The target is an ester cyclase from Chloroflexota, or possibly one domain of it: MFDLPHSSGAEAVSLEENKAVVRRYREIYNTNQLDQLGEVLAADFTPHTLLPNVPRTLEGIKMVHQGTLAAFPDLRTTTEDLIAEGDKVAERWTQNMTHTGIAMFGAPAGSGKKIKTTGISIYRIANGKIVEHWANMDFVSVLQQIGAMPSPG

The starting binder is a nanobody of 124 residues: EVQLVESGGGLVQPGGSLRLSCAASRFTIIDYTMYWVRQAPGKGLEWVSEIKAKSGTTKYPDSVKGRFTISRDNAKNTLYLQMNSLRPEDTAVYYCAAVPSADDPFYMYPPYYRGQGTLVTVSS

Predicted starting complex, target first:
Amino acid sequence: MFDLPHSSGAEAVSLEENKAVVRRYREIYNTNQLDQLGEVLAADFTPHTLLPNVPRTLEGIKMVHQGTLAAFPDLRTTTEDLIAEGDKVAERWTQNMTHTGIAMFGAPAGSGKKIKTTGISIYRIANGKIVEHWANMDFVSVLQQIGAMPSPG
Amino acid sequence: EVQLVESGGGLVQPGGSLRLSCAASRFTIIDYTMYWVRQAPGKGLEWVSEIKAKSGTTKYPDSVKGRFTISRDNAKNTLYLQMNSLRPEDTAVYYCAAVPSADDPFYMYPPYYRGQGTLVTVSS
Repeated sequence: MFDLPHSSGAEAVSLEENKAVVRRYREIYNTNQLDQLGEVLAADFTPHTLLPNVPRTLEGIKMVHQGTLAAFPDLRTTTEDLIAEGDKVAERWTQNMTHTGIAMFGAPAGSGKKIKTTGISIYRIANGKIVEHWANMDFVSVLQQIGAMPSPG
Repeated sequence: EVQLVESGGGLVQPGGSLRLSCAASRFTIIDYTMYWVRQAPGKGLEWVSEIKAKSGTTKYPDSVKGRFTISRDNAKNTLYLQMNSLRPEDTAVYYCAAVPSADDPFYMYPPYYRGQGTLVTVSS
């Protein structure tokens, strides 16, 4: 019999534990319980994918999230896939939101535009907490749906 | 360290009035589009007024138009919300907020600055 790649029982538990950390982070994000982020983010947590002048810290993430909710109070991010290997988790997600709040992306306050977009985040986990975070999303689609950029036509 | 401090909240009866204040420090409010937003218990955030950077053009959602007036005193670096004809559904924590720049590139979600809020309760 050929040997097949397999995970040990301890490795499989660790990968599932890492996914659970990301699921808890997503739950905190979706319910706006930002005072609980310390459960899943390390003290030296570094978010890499932010505008240049935003602090690469927990406070920077909070400022961005609060602003996003002020523009899109019904924002919901749904996890579509979680893939774990080594100390990393990749999350494929979908965001649905309606622009009922403050002005954003060149659209006037309360434009009423409905937006669906997608993205991928990568999390590095150490000692049961997220220590680094990267994300990329389809912002061109957001700009088109909110009316700040023409759709191809 | 931009700081926004709201005050003037309290208990008021239906039909009453309140004036909220928001003192800003470490930035100049005329350079920012400023907002009042509120959150009722168990509800999402709702914007209730906007005053545009520089021009001072104001905007309101239909739920408060005609009852609420946003204004600013540039010399005192202070934002105000005059709330008249208050209703029980106006009960919420009210926050003032600044959007940092209208000129920023549109390729990521931007930050915004918000105070800790002031509670307004409209009840008999």

Residues are numbered sequentially along each chain, without an antibody numbering scheme. Every structure and outcome here is a computed prediction, with no laboratory measurement behind it.

The site is largely nonpolar. It includes the target's helix from Met63 to Ala70, loops around Leu51 and from Thr100 to Gly110, and a patch at Met137 and Phe139. At the start, the binder's CDR3 spreads over these from Phe106 to Tyr113. Its framework residue Leu45 rests on the helix, while its Tyr35, Trp47 and Lys59 hydrogen-bond to the backbone of the longer loop.

What happens to binding when the starting nanobody carries Tyr35→Lys in CDR1?

Result: Binding is predicted to deteriorate. The binder's Tyr35 lies against target Ile102 and hydrogen-bonds to the backbone of target Ala103. A flexible, charged lysine is probably a poor substitute for that ring, though this design cannot be placed reliably on the target. The start remains the running best.

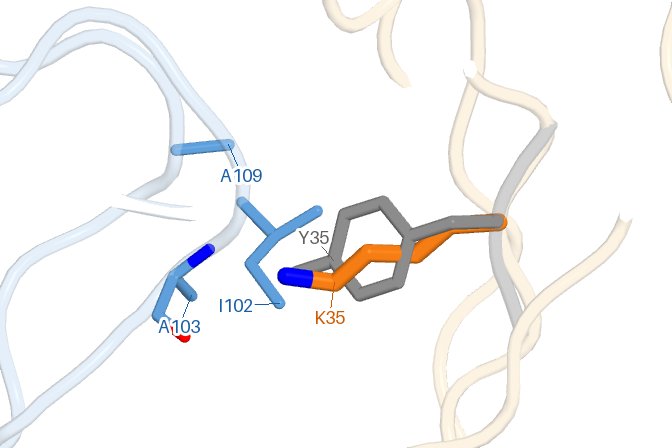
Tyr35→Lys is laid onto the earlier pose, with the old side chain gray, the new one orange, and target Ile102, Ala103 and Ala109 blue. These views use one predicted model apiece and draw its polar contacts as dashes; the text follows the consensus of the predictions, so the two can differ.

Which verdict describes the binding consequence of Tyr35→Val?

Result: Decline, according to the prediction. Valine is nonpolar, but it is short and lacks a hydroxyl. No dependable pose emerges, yet the two rejected edits together suggest that this position needs tyrosine's reach, its hydrogen bond, or both.

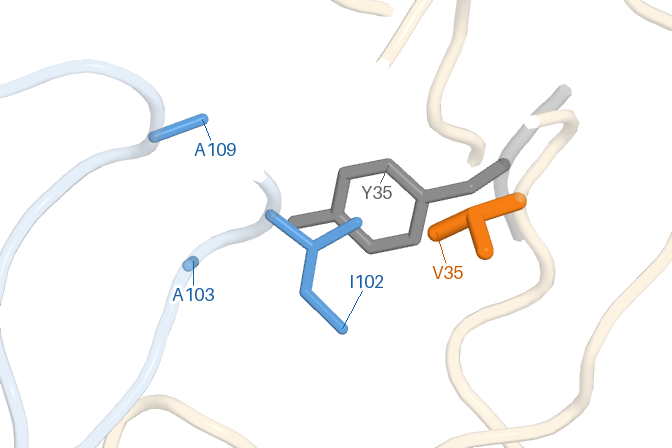
Tyr35→Val is shown beside target Ile102, Ala103 and Ala109.

Do Glu50→Met in CDR2 and Tyr112→Asn in CDR3 together push affinity up or down?

Result: Down, as modelled, so neither is kept. The binder's Glu50 only grazes target Ala103 and Ala109, whereas its Tyr112 lies along target Gln66, Gly67 and Ala70 and shares a backbone hydrogen bond with target Met63. Small residues on a helix leave room for a flat ring, which asparagine cannot supply. However, the new pose is uncertain, and the effects of the two edits cannot be separated.

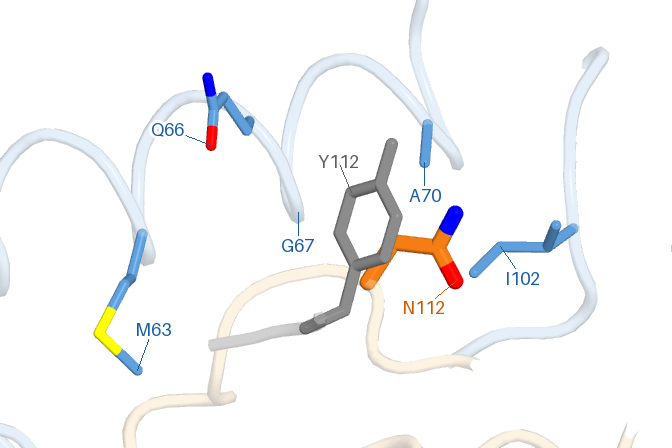
Tyr112→Asn is shown with target Met63, Gln66, Gly67, Ala70 and Ile102.

How does binding respond when Tyr35→Val is combined with Met108→Val in CDR3?

Result: Binding is expected to weaken, and the start stays in place. The binder's Met108 reaches target Thr49, Leu50 and Leu51, which a shorter, branched valine may struggle to do. There is no trustworthy pose to check, and since Tyr35→Val is unfavorable alone, the part played by Met108→Val is unknown.

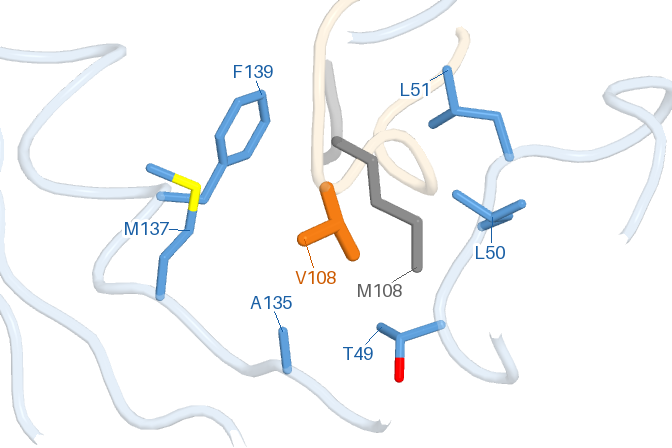
Met108→Val is shown among target Thr49, Leu50, Leu51, Met137 and Phe139.

What does Lys52→Ser in CDR2 do to binding?

Result: Decline is the prediction, and the edit is dropped. The binder's Lys52 has no lasting contact with the target, and the serine design has no reliable placement, so the contacts do not explain this outcome.

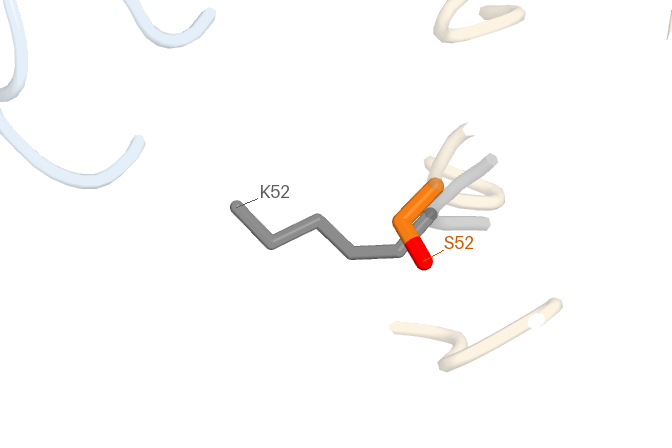
Lys52→Ser is shown with no target residue near enough to draw.

Would you expect Tyr109→Pro in CDR3 to move affinity up or down?

Result: Up, by the computation. The binder's Tyr109 touches target Thr68, Met97, Phe105, Met137 and Phe139 and hydrogen-bonds to target Gln95. Proline instead sits against target Val64, Met104 and Phe105, taking over the latter two from binder Pro110, while binder Met108 trades target Leu50 for Phe139.

Proline restricts the backbone, and with these neighbors it may give the loop a better-fitting shape, even at the cost of a hydrogen bond. The Pro109 design becomes the running best.

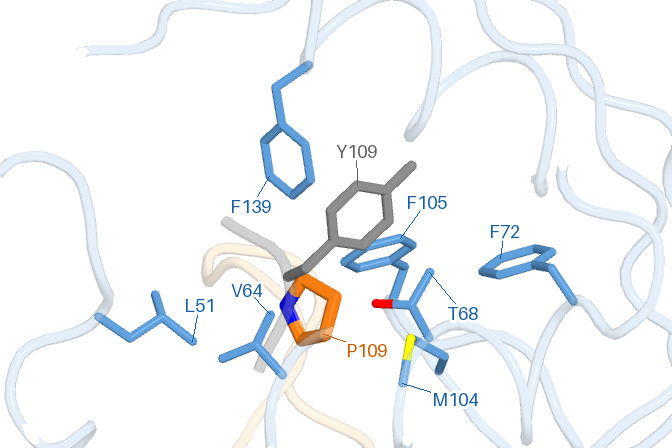
Tyr109→Pro is shown with target Leu51, Val64, Thr68, Phe72, Met104, Phe105 and Phe139.

What happens when this running best takes on Tyr107→Pro and Tyr112→Asn, both in CDR3?

Result: Predicted binding deteriorates sharply, and both edits are set aside. Beforehand, binder Tyr107 leans on target Leu51, and binder Tyr112 covers target Gln66, Gly67, Ala70 and Ile102. Afterward, the pose is unresolved. Removing two rings plausibly costs much nonpolar packing. Tyr112→Asn appears in both this pair and an earlier unfavorable one, which casts suspicion on it without isolating it.

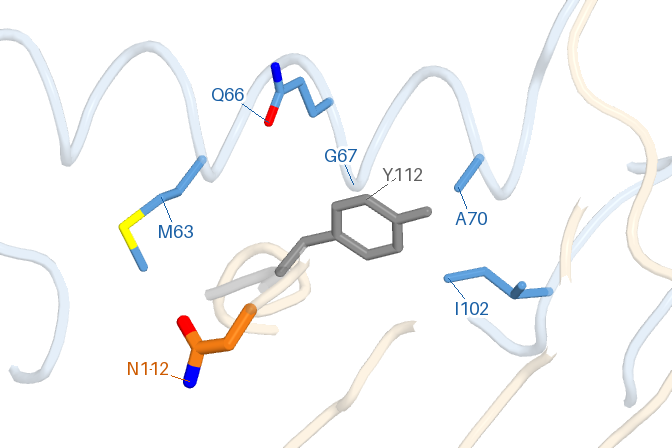
Tyr112→Asn is laid onto the earlier pose near target Met63, Gln66, Gly67, Ala70 and Ile102.

What verdict would you choose for the effect of Pro111→Thr in CDR3?

Result: Decline, as computed. The binder's Pro111 nestles against target Asn53 and Val54. Threonine hydrogen-bonds to that asparagine and touches target Met63, but the new bond apparently does not repay the loss of proline's fit or rigidity. Pro111 stays.

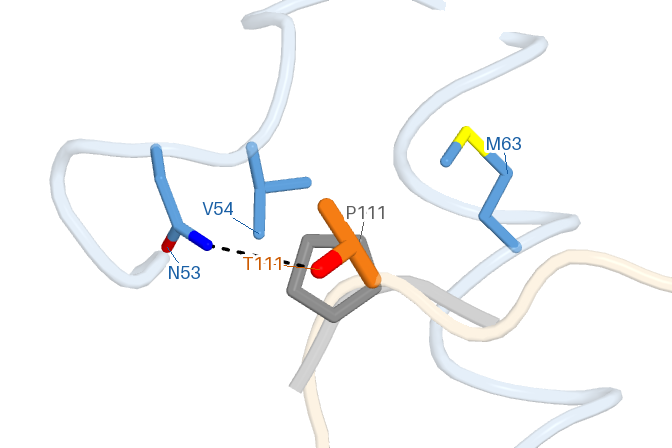
Pro111→Thr is shown beside target Asn53, Val54 and Met63.

In your opinion, does Met108→Pro raise or lower affinity?

Result: It raises predicted affinity. The binder's Met108 touches target Leu51 and Phe139, whereas proline lies against target Thr49, Leu50 and Leu51. Next door, binder Tyr107 gains contacts with target Thr49, Met137 and Phe139, so a stiffer loop may be presenting that ring to the nonpolar patch. The running best now carries Pro108 and Pro109.

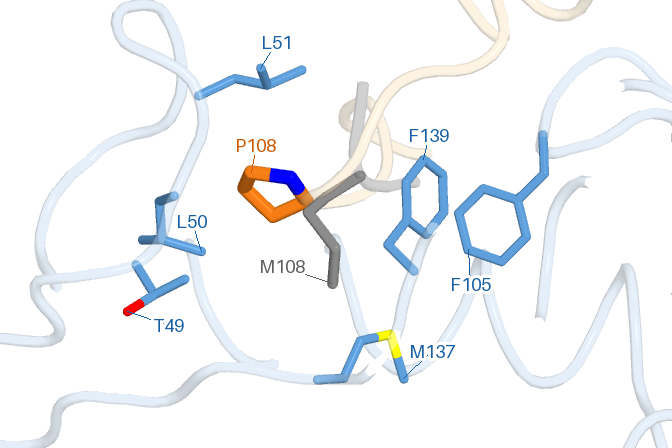
Met108→Pro is shown with target Thr49, Leu50, Leu51, Phe105, Met137 and Phe139.

What becomes of binding when the running best carries Tyr107→Asp?

Result: Binding is predicted to fall steeply, and the design is not kept. Aspartate holds none of the ring's contacts with target Thr49, Met137 and Phe139. Binder Pro108 also loses target Thr49 and Leu50, and binder Pro109 loses target Val64. New contacts by binder Pro105 and Phe106 with target Leu143, Ala148 and Met149 evidently do not compensate. This version of the loop seems to depend on the ring at 107.

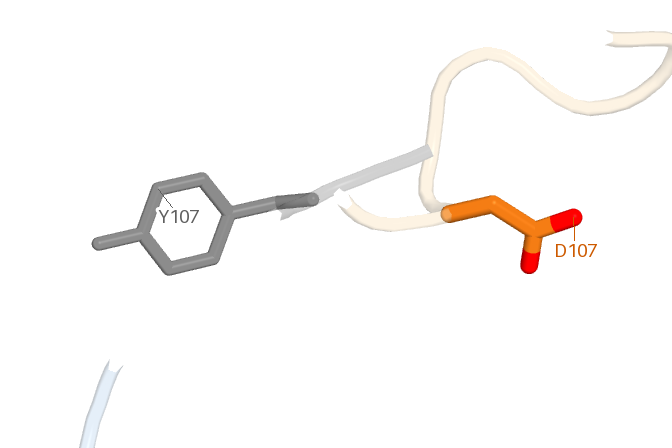
Tyr107→Asp is shown with the old binder laid onto the new pose and no target residue near enough to draw.

How would you sum up the binding consequence of Pro111→Trp?

Result: Decline, and a large one in the prediction. The binder's Pro111 touches target Val54, but tryptophan lies on target Gln66, Gly67 and Ala70, and the pose shifts. Binder Tyr107 loses target Thr49 and Met137, although binder Pro108 gains target Phe105. As with threonine, the loss of a compact, rigid residue may be the cost, here compounded by bulk. The running best is unchanged.

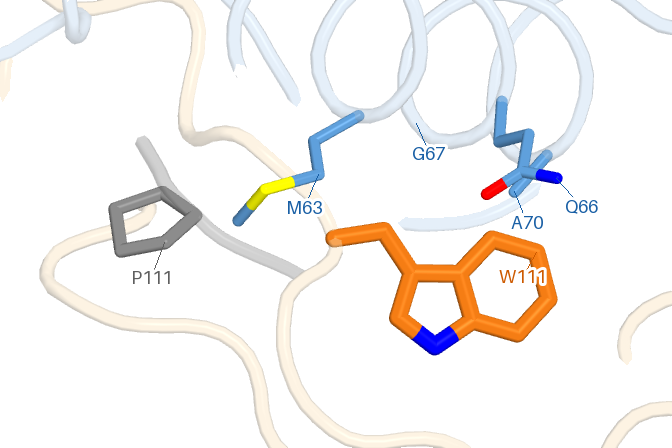
Pro111→Trp is shown near target Met63, Gln66, Gly67 and Ala70, with the old binder laid onto the new pose.

Which way does Tyr107→Ser push affinity?

Result: Far down, as modelled. Serine only brushes target Phe105 and Phe139, and the binder's Pro108 and Pro109 lose the same contacts as they do with aspartate. Because serine is neutral, the missing ring explains both outcomes better than charge does. Tyr107 remains in the running best.

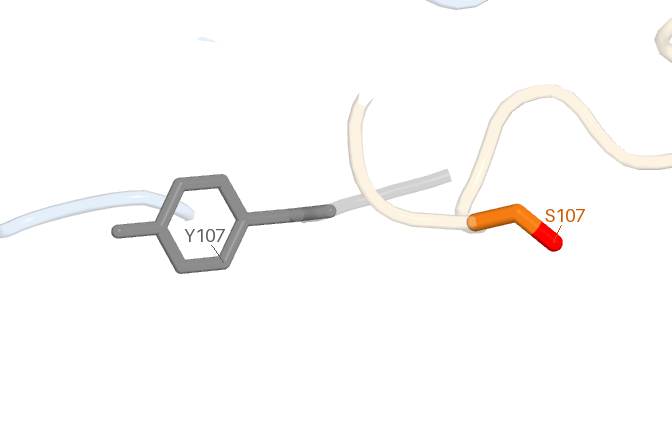
Tyr107→Ser is shown with the old binder laid onto the new pose and no target residue within drawing range.

What happens to binding when Tyr107→Asp comes together with Pro109→Tyr?

Result: Binding is predicted to improve. The binder's Asp107 gives up the nonpolar patch and merely skims target Leu51 and Asn53. Its Tyr109 keeps proline's contacts with target Val64 and Phe105 and reaches target Met137. Binder Pro108 exchanges target Thr49 and Leu50 for Phe105, and binder Pro105 meets target Gly106. Binder Trp47 gains target Ile102 but loses its hydrogen bond to target Thr100.

Tyr107→Asp alone is strongly unfavorable, so Tyr109 makes the difference between those two designs. Perhaps the patch needs one aromatic ring, which either position can supply. Whether aspartate itself helps is unknown. The running best now carries Asp107, Pro108 and Tyr109.

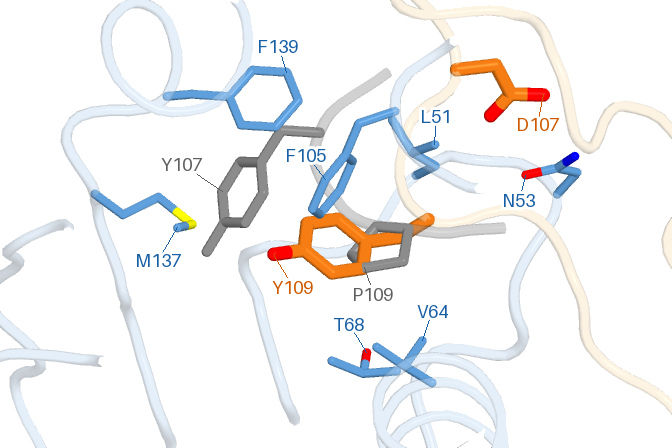
Pro109→Tyr and Tyr107→Asp are shown with target Leu51, Asn53, Val64, Thr68, Phe105, Met137 and Phe139.

Which word captures the binding consequence of Tyr109→Phe?

Result: None, or nearly none, in the prediction. Phenylalanine retains the contacts with target Val64 and Phe105, though not with Met137. This suggests that the ring matters more here than the hydroxyl. The running best keeps Tyr109.

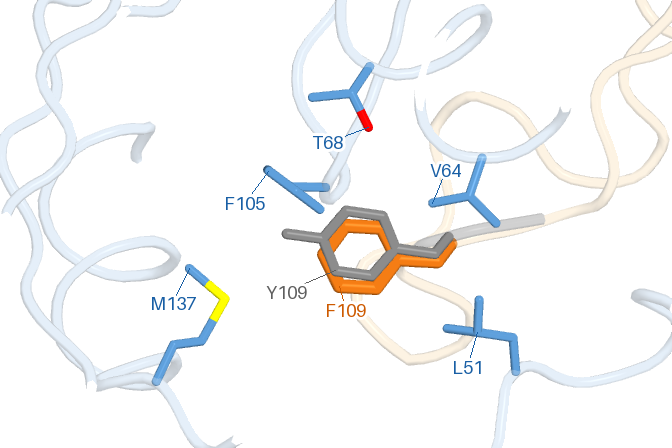
Tyr109→Phe is shown beside target Leu51, Val64, Thr68, Phe105 and Met137.

Do you think Val99→Leu, near the start of CDR3, sends affinity up or down?

Result: Down, by the computation, so valine stays. The binder's Val99 makes slight contact with target Ile102. Leucine grazes both that residue and target Ala103, while binder Pro111 loses target Val54. The larger side chain may disturb the loop without adding useful packing.

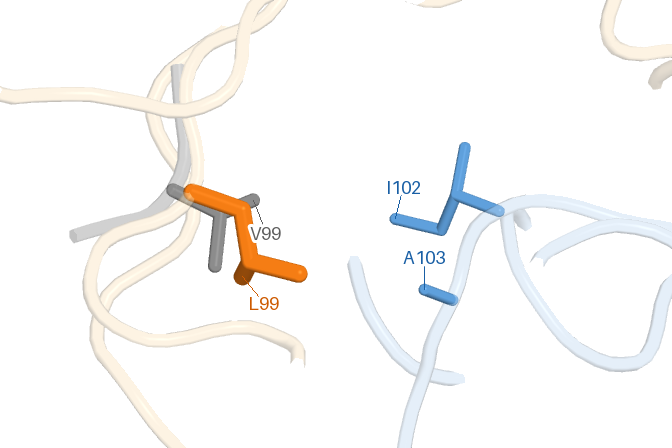
Val99→Leu is shown next to target Ile102 and Ala103.

How does binding change when the binder carries Lys59→Glu in CDR2?

Result: Binding is expected to stay about level. The binder's Lys59 hydrogen-bonds to the backbone of target Ala109, whereas glutamate finds no lasting partner, and binder Pro105 loses target Gly106. Tolerance of a charge reversal suggests that the lysine's bond contributes little. With no gain, the edit is not carried forward.

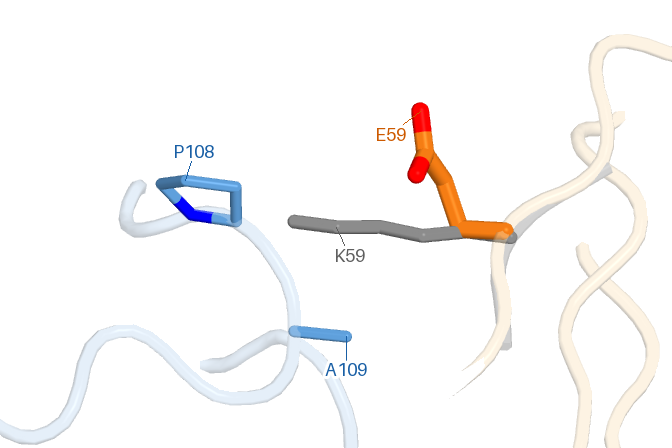
Lys59→Glu is shown beside target Pro108 and Ala109.

The best design overall differs from the start by Tyr107→Asp and Met108→Pro, with position 109 back at tyrosine. It is predicted to bind far better than the start, and its interface is modelled with confidence.

Its sequence is: EVQLVESGGGLVQPGGSLRLSCAASRFTIIDYTMYWVRQAPGKGLEWVSEIKAKSGTTKYPDSVKGRFTISRDNAKNTLYLQMNSLRPEDTAVYYCAAVPSADDPFDPYPPYYRGQGTLVTVSS

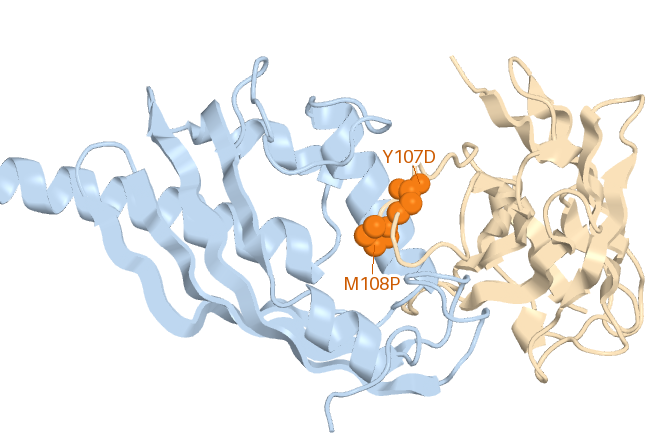
The whole final complex is shown with the target pale blue, the binder pale orange, and side chains that differ from the start as orange spheres.

Against this target, the predictions favor a CDR3 that combines rigid, compact residues with an aromatic ring on the nonpolar surface around target Val64, Phe105, Met137 and Phe139. In the best design, binder Pro108 and Pro111 flank a ring at 109, where tyrosine and phenylalanine serve about equally. Aspartate at binder position 107 is acceptable when that ring is present.

They also favor binder Tyr35 against target Ile102 and Ala103, valine over leucine at binder position 99 and, less certainly, binder Tyr112 along the target helix. The binder's Leu45, Trp47 and Tyr113 add packing but are untested. Its Lys52 is preferred to serine for unclear reasons, while position 59 tolerates either charge.

The predictions argue against lysine or valine at binder position 35, threonine or tryptophan at 111, and a small polar residue at 107 while 108 and 109 are both proline. Because these neighboring CDR3 positions share one surface, they are best chosen together.